# Side-chain chemistry of a minibinder against a YCII-related domain

The site considered here, on a YCII-related domain-containing protein, is mostly helical and mixes charged and polar side chains with small nonpolar ones. A binder must cover the nonpolar surface while compensating any polar groups that it removes from water.

The target sequence is: MRYVLHAYDYTDEQALDRRLAVRPNHFDGARQLKAAGHFILGGALLDPDGKMIGSMMLLDFDSEEQLNNWLQTEVYVTGKVWERVDIKPFKQADI

The starting design, a 68-residue minibinder that meets the target with two helices, is: SLEELRQRLRDSQRAVRALRKWLREAREAPDAGSPKGRKDVRQLRIALRTVRANVAFLRREVAEAEAR

The two are predicted to dock like this:
Amino acid sequence: MRYVLHAYDYTDEQALDRRLAVRPNHFDGARQLKAAGHFILGGALLDPDGKMIGSMMLLDFDSEEQLNNWLQTEVYVTGKVWERVDIKPFKQADI
Amino acid sequence: SLEELRQRLRDSQRAVRALRKWLREAREAPDAGSPKGRKDVRQLRIALRTVRANVAFLRREVAEAEAR
């Protein structure tokens, strides 16, 4: 099942510092997801000035349980980067 | 490449130091004993464990690449 994830960063004065500090490990985690067939694409959401304020990820997991197990250890979740995460099942248009 | 692996290792080691600092601050915060404070400490401990595991993985990858 494909899932679309929209995440919104904390807005406190240190939020971007936390994102930048753990971002290399977030990328390593995404590389592991990709190698396992769970990562399709993703990137940072930007404000009009180009500042990173969130994330979007398109994921493929066998179950909601597998997705939730991943979230428990995702460094943007545990490292207080993402304040809120919205996840929906996703069906790509056939075009 | 070996240099890309070395850079990822350095970046992960830096993240360990940052997470240790934030964990210390969370433990010393005035609200550390509250439900929110305890959750913050728990999550930062998980983040630190995750990043330390990645450091161990990258150290092995660098050692293997250096041996080639």

All structures and outcomes are computed rather than measured, so every statement about binding is a prediction from a modeled interface. Each step alters the best design so far, the incumbent, and is compared with it. Substitutions carry forward only where stated.

## 1. Thr50 to Arg

Changing binder Thr50 to Arg gives a large predicted loss. The threonine, on helix 2, rests against target Val75, whereas the variant cannot be placed reliably on the target. A long, charged side chain probably fits poorly beside this small nonpolar group.

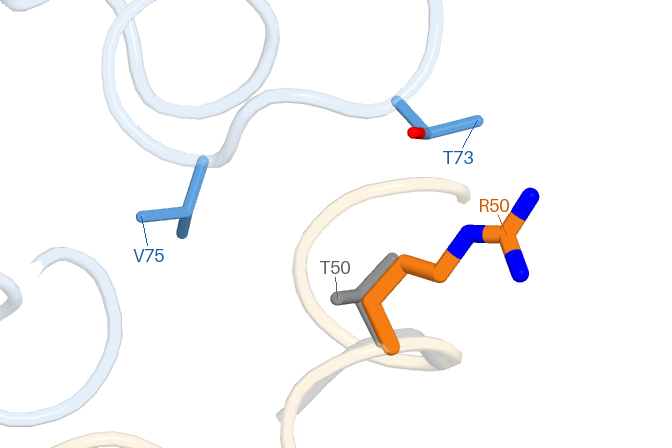
Thr50 to Arg, with the old side chain gray, the new one orange, and target Thr73 and Val75 blue. Only one of the repeated predictions is pictured each time, with dashes for its possible hydrogen bonds; only those that persist from model to model count as bonds in the text.

## 2. Gln43 to Arg and Thr50 to Asn

With Gln43 to Arg and Thr50 to Asn, the design is predicted to bind much more weakly. Arg43 retains glutamine's contact with target Thr78, but Asn50 leaves target Val75 and only grazes target Thr73. Losing threonine's methyl group may matter, although neither substitution is isolated.

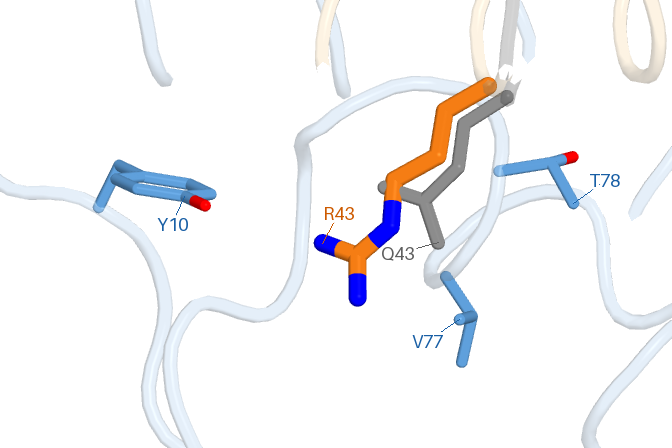
Gln43 to Arg beside target Tyr10, Val77 and Thr78.

## 3. Arg8 to Gln

The Arg8 to Gln variant ranks far lower. On helix 1, Arg8 forms a salt bridge with target Asp28, despite the nearby positive charge of target Arg31. Neutral glutamine leaves no dependable binding arrangement, suggesting that the bridge outweighs any repulsion.

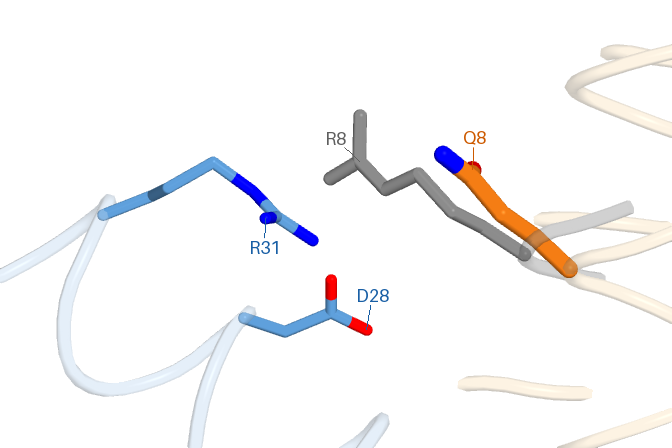
Arg8 to Gln with target Asp28 and Arg31.

## 4. Asp11 to Leu and Trp22 to Tyr

Together, Asp11 to Leu and Trp22 to Tyr give a predicted gain, and both enter the incumbent. On helix 1, Leu11 meets target Pro24 as aspartate does, plausibly offering the ring a better nonpolar partner. Tyr22 keeps tryptophan's contacts with target Arg18 and Ala21 but not Asp17, while binder Leu44 newly reaches target Gly79. Either substitution could be responsible.

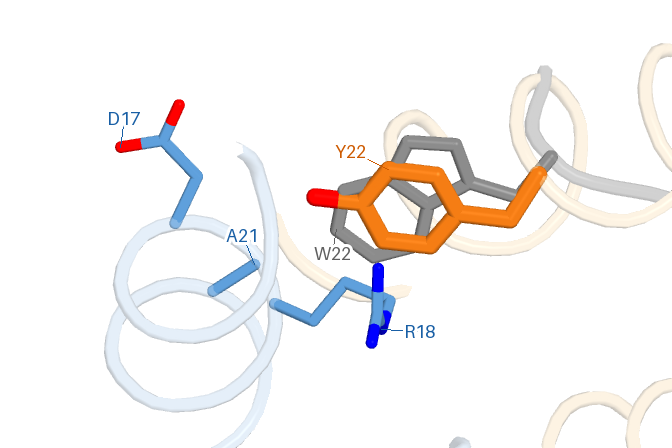
Trp22 to Tyr beside target Asp17, Arg18 and Ala21.

## 5. Leu11 to Asn and Thr50 to Ser

A much weaker binder is expected from Leu11 to Asn with Thr50 to Ser. Asn11 still lies against target Pro24, while Ser50 gives up target Val75 and merely brushes target Asn25. Both substitutions remove nonpolar surface, a plausible shared cost.

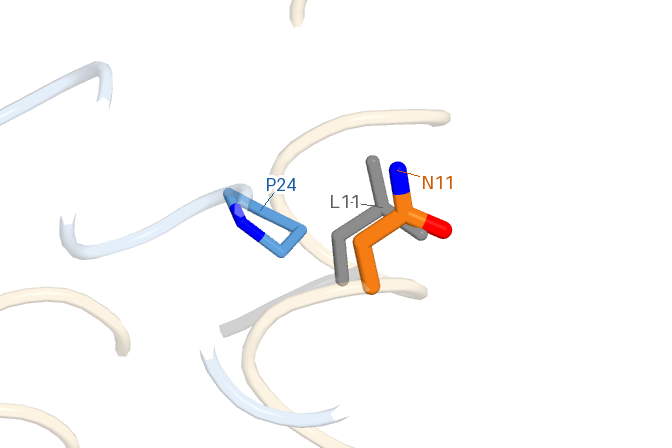
Leu11 to Asn next to target Pro24.

## 6. Val51 to Leu

Val51 to Leu produces a large predicted loss. The helix 2 valine sits against target Asn25, and with leucine the complex becomes uncertain. Since both residues are hydrophobic, the likely difficulty is leucine's extra length or different branching.

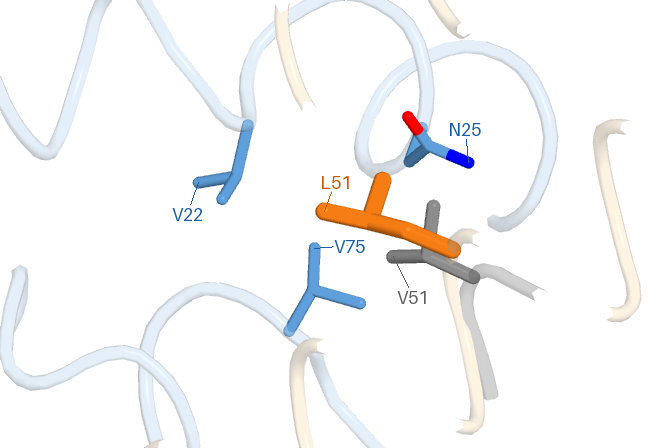
Val51 to Leu among target Val22, Asn25 and Val75.

## 7. Tyr22 to Met and Lys36 to Leu

Combining Tyr22 to Met with Lys36 to Leu makes a poorer predicted binder. Met22 keeps target Arg18 but loses target Ala21. Leu36, on helix 2, removes a positive charge near target Lys80 and makes no lasting contact. Any relief of repulsion appears insufficient to offset the pair's costs, which may include losing the aromatic ring.

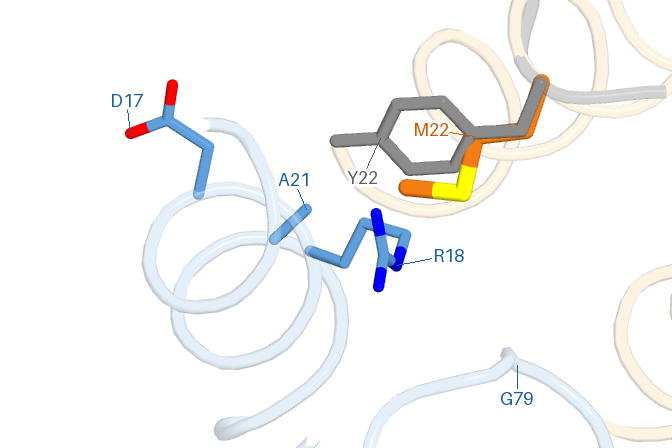
Tyr22 to Met with target Asp17, Arg18, Ala21 and Gly79.

## 8. Ala18 to Ile and Leu44 to Asp

The design carrying Ala18 to Ile and Leu44 to Asp ranks far lower. In the incumbent, Ala18 on helix 1 skims target Ala21 and Leu44 covers target Gly79; the variant has no reliable placement. Isoleucine may crowd the interface, or aspartate may bring charge where water is scarce.

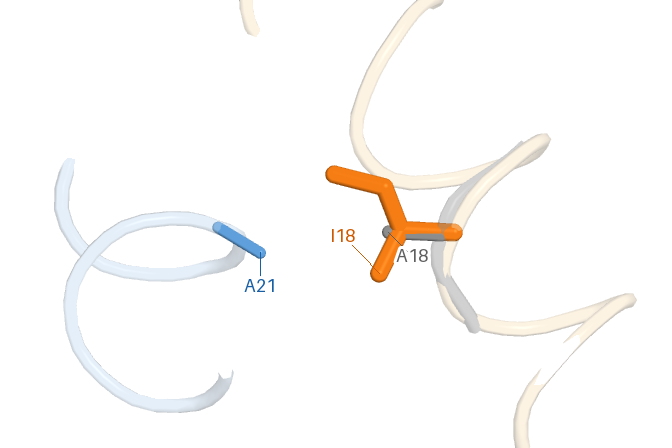
Ala18 to Ile near target Ala21, with the variant overlaid on the incumbent's pose.

## 9. Ser12 to Thr and Gln43 to Arg

Much weaker binding is predicted for Ser12 to Thr with Gln43 to Arg. Ser12 lightly touches target Asn25 and Asp28, and Thr12 only the former. Arg43 stays against target Thr78, but binder Asn54 loses its packing against target Asp28. The added methyl group could disturb this polar cluster, though Arg43, also present in step 2, remains suspect.

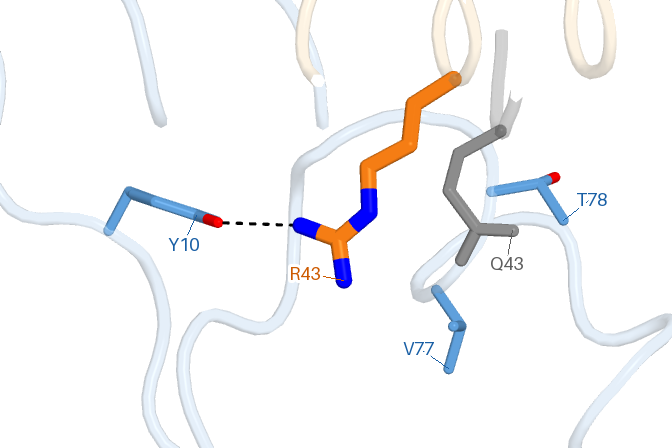
Gln43 to Arg with target Tyr10, Val77 and Thr78.

## 10. Gln13 to Glu

Gln13 to Glu leaves predicted binding essentially unchanged, and the incumbent stays. Neither side chain has a persistent target contact from this helix 1 position, which probably explains why the added charge is tolerated.

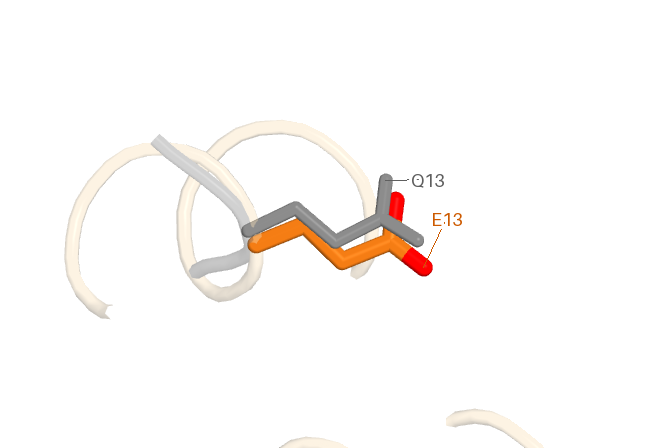
Gln13 to Glu, with no target residue near enough to draw.

## 11. Ser12 to Gln and Leu44 to Ile

Pairing Ser12 to Gln with Leu44 to Ile brings a large predicted loss. No trustworthy complex emerges. Glutamine may be too long for serine's place beside target Asn25 and Asp28, and isoleucine, branched nearer the backbone, may cover target Gly79 less well than leucine.

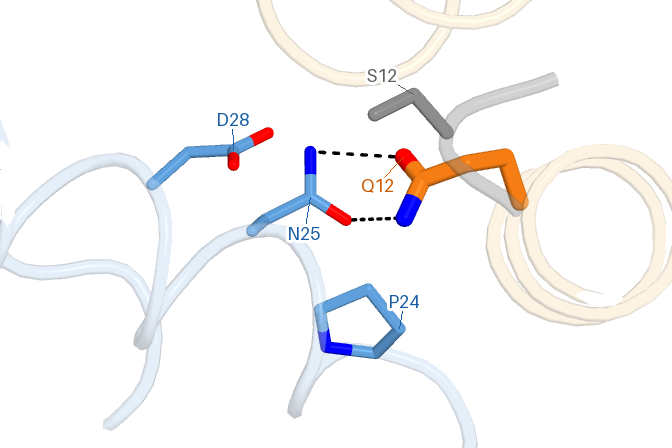
Ser12 to Gln beside target Pro24, Asn25 and Asp28.

## 12. Tyr22 to Glu and Ile46 to Val

With Tyr22 to Glu and Ile46 to Val, the design is expected to be a far weaker binder. Tyr22 lies on target Arg18 and Ala21, and Ile46 of helix 2 on target Thr78. The variant's placement is unresolved, but both substitutions reduce the surface available for packing, which may explain the result.

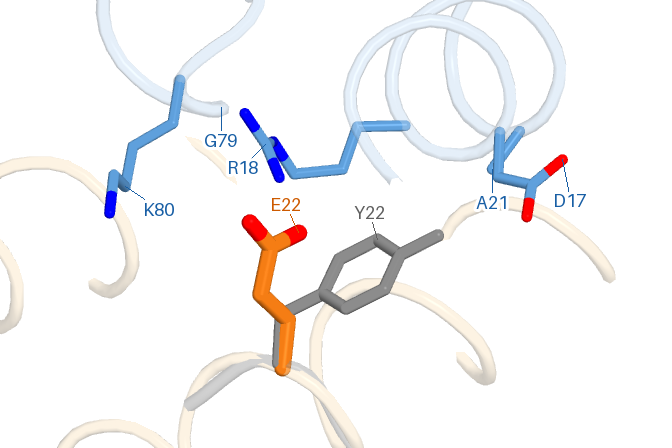
Tyr22 to Glu overlaid on the incumbent's pose, near target Asp17, Arg18 and Ala21.

## 13. Arg8 to His and Leu11 to Met

Arg8 to His plus Leu11 to Met yields a much poorer predicted binder. The model is too uncertain to show what becomes of their respective contacts with target Asp28 and Pro24. Histidine, shorter and mostly neutral, is unlikely to preserve the salt bridge, in keeping with step 3, although methionine may contribute.

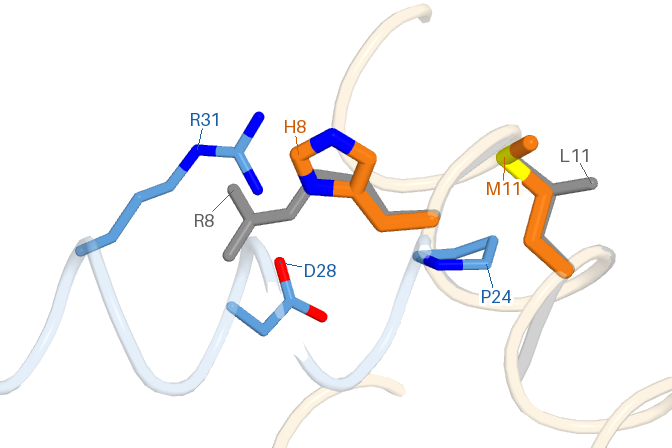
Arg8 to His and Leu11 to Met overlaid on the incumbent's pose, with target Pro24, Asp28 and Arg31.

## 14. Lys39 to Arg and Leu44 to Ile

A large predicted loss follows Lys39 to Arg with Leu44 to Ile. Neither residue at position 39 steadily engages the target, and Ile44 exchanges target Gly79 for a glancing contact with target Thr78. Binder Gln43 gains packing and a hydrogen bond with target Lys80, whose charge is no longer near binder Lys36. Those changes look helpful, so suspicion falls on isoleucine's shape, as in step 11.

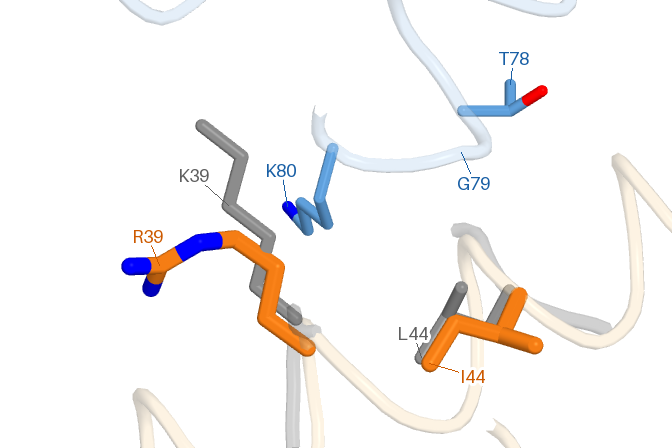
Leu44 to Ile and Lys39 to Arg with target Thr78, Gly79 and Lys80.

## 15. Leu44 to Phe

The Leu44 to Phe variant is predicted to bind more tightly and becomes the incumbent. Phe44 keeps the contact with target Gly79 and extends to target Lys80 in the adjoining loop. Glycine leaves its backbone accessible, and a flat ring plausibly suits both that surface and lysine's hydrocarbon stem.

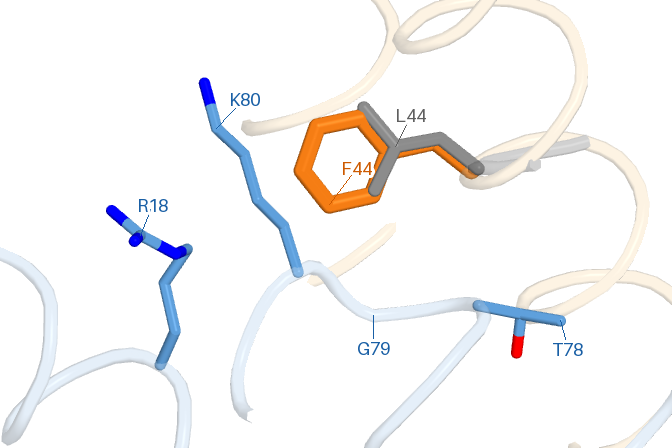
Leu44 to Phe among target Arg18, Thr78, Gly79 and Lys80.

## 16. Tyr22 to Asn and Asp40 to Ser

With Tyr22 to Asn and Asp40 to Ser, the design ranks lower. Asn22 loses target Ala21 and scarcely reaches target Arg18, which binder Phe44 now contacts. On helix 2, Ser40 remains against target Lys80 but replaces the salt bridge with a hydrogen bond, and binder Lys36 is no longer near that lysine. These compensations seem only partial.

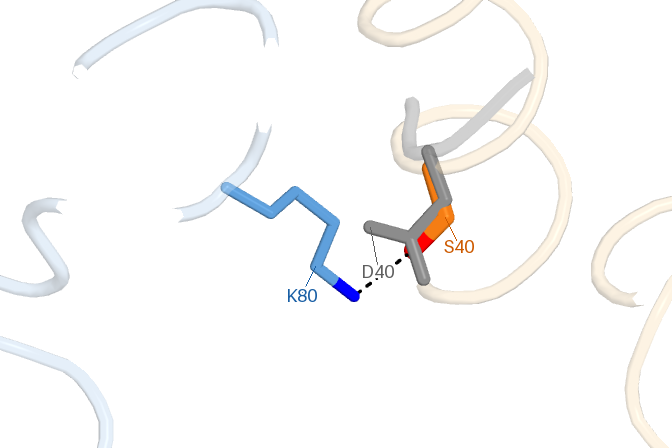
Asp40 to Ser beside target Lys80.

## 17. Phe44 to Gln and Asn54 to Tyr

Phe44 to Gln with Asn54 to Tyr is predicted to bind far more weakly. The variant finds no convincing position on the target. Glutamine removes the ring covering target Gly79 and Lys80, while bulky tyrosine probably cannot reproduce the hydrogen bonds from Asn54, on helix 2, to target Asn25 and Asp28. Their separate costs are unknown.

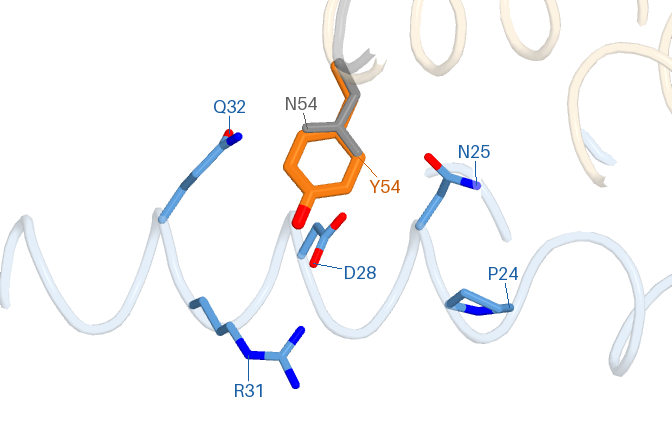
Asn54 to Tyr overlaid on the incumbent's pose, with target Pro24, Asn25, Asp28, Arg31 and Gln32.

## 18. Ala18 to Val and Asp40 to Leu

Ala18 to Val and Asp40 to Leu together rank far lower. Val18 makes fuller contact with target Ala21, and Leu40 still touches target Lys80 but cannot form a salt bridge. Although binder Lys36 no longer lies near that lysine, the missing charge pair or crowding by valine may dominate.

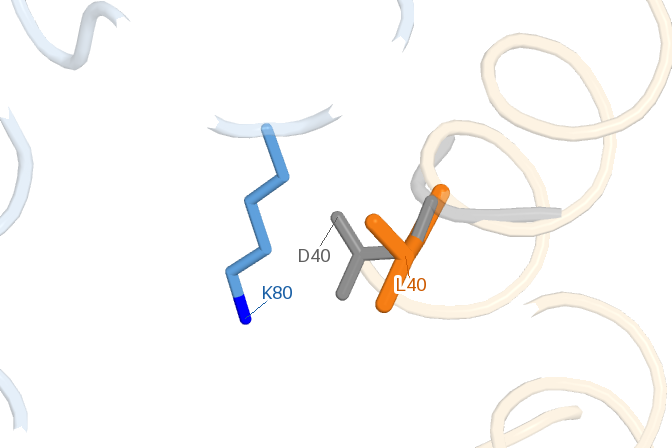
Asp40 to Leu next to target Lys80.

## What the predictions favor

The best design comes from step 15 and ranks far higher than the start. It carries Asp11 to Leu, Trp22 to Tyr and Leu44 to Phe.

Its sequence is: SLEELRQRLRLSQRAVRALRKYLREAREAPDAGSPKGRKDVRQFRIALRTVRANVAFLRREVAEAEAR

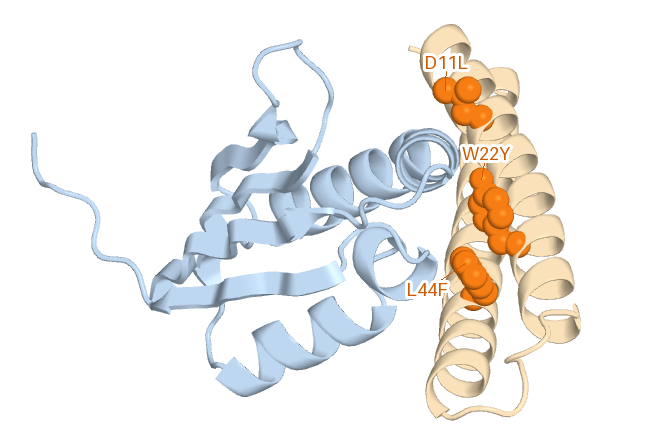
The final complex, with the target pale blue, the binder pale orange, and side chains that differ from the start as orange spheres.

Single substitutions give the clearest guidance. The predictions favor arginine at binder position 8 to pair with target Asp28, phenylalanine at 44 over target Gly79 and Lys80, and compact, branched Thr50 and Val51 against target Val75 and Asn25, respectively.

Paired substitutions suggest, less firmly, a nonpolar Leu11 on target Pro24, an aromatic Tyr22 across target Arg18 and Ala21, and an acidic Asp40 facing target Lys80. They also support small, polar Ser12 and Asn54 for hydrogen bonding around target Asn25. Binder Leu19 on target Val22, and binder Gln43, Ile46 and Ala47 around target Thr78, complete the modeled interface.

The predictions argue against removing the salt bridges, trimming nonpolar contacts, or enlarging the small residues at binder positions 12, 18, 50, 51 and 54. At position 44, they favor a broad ring, and every variant with isoleucine or a polar side chain there ranks far lower.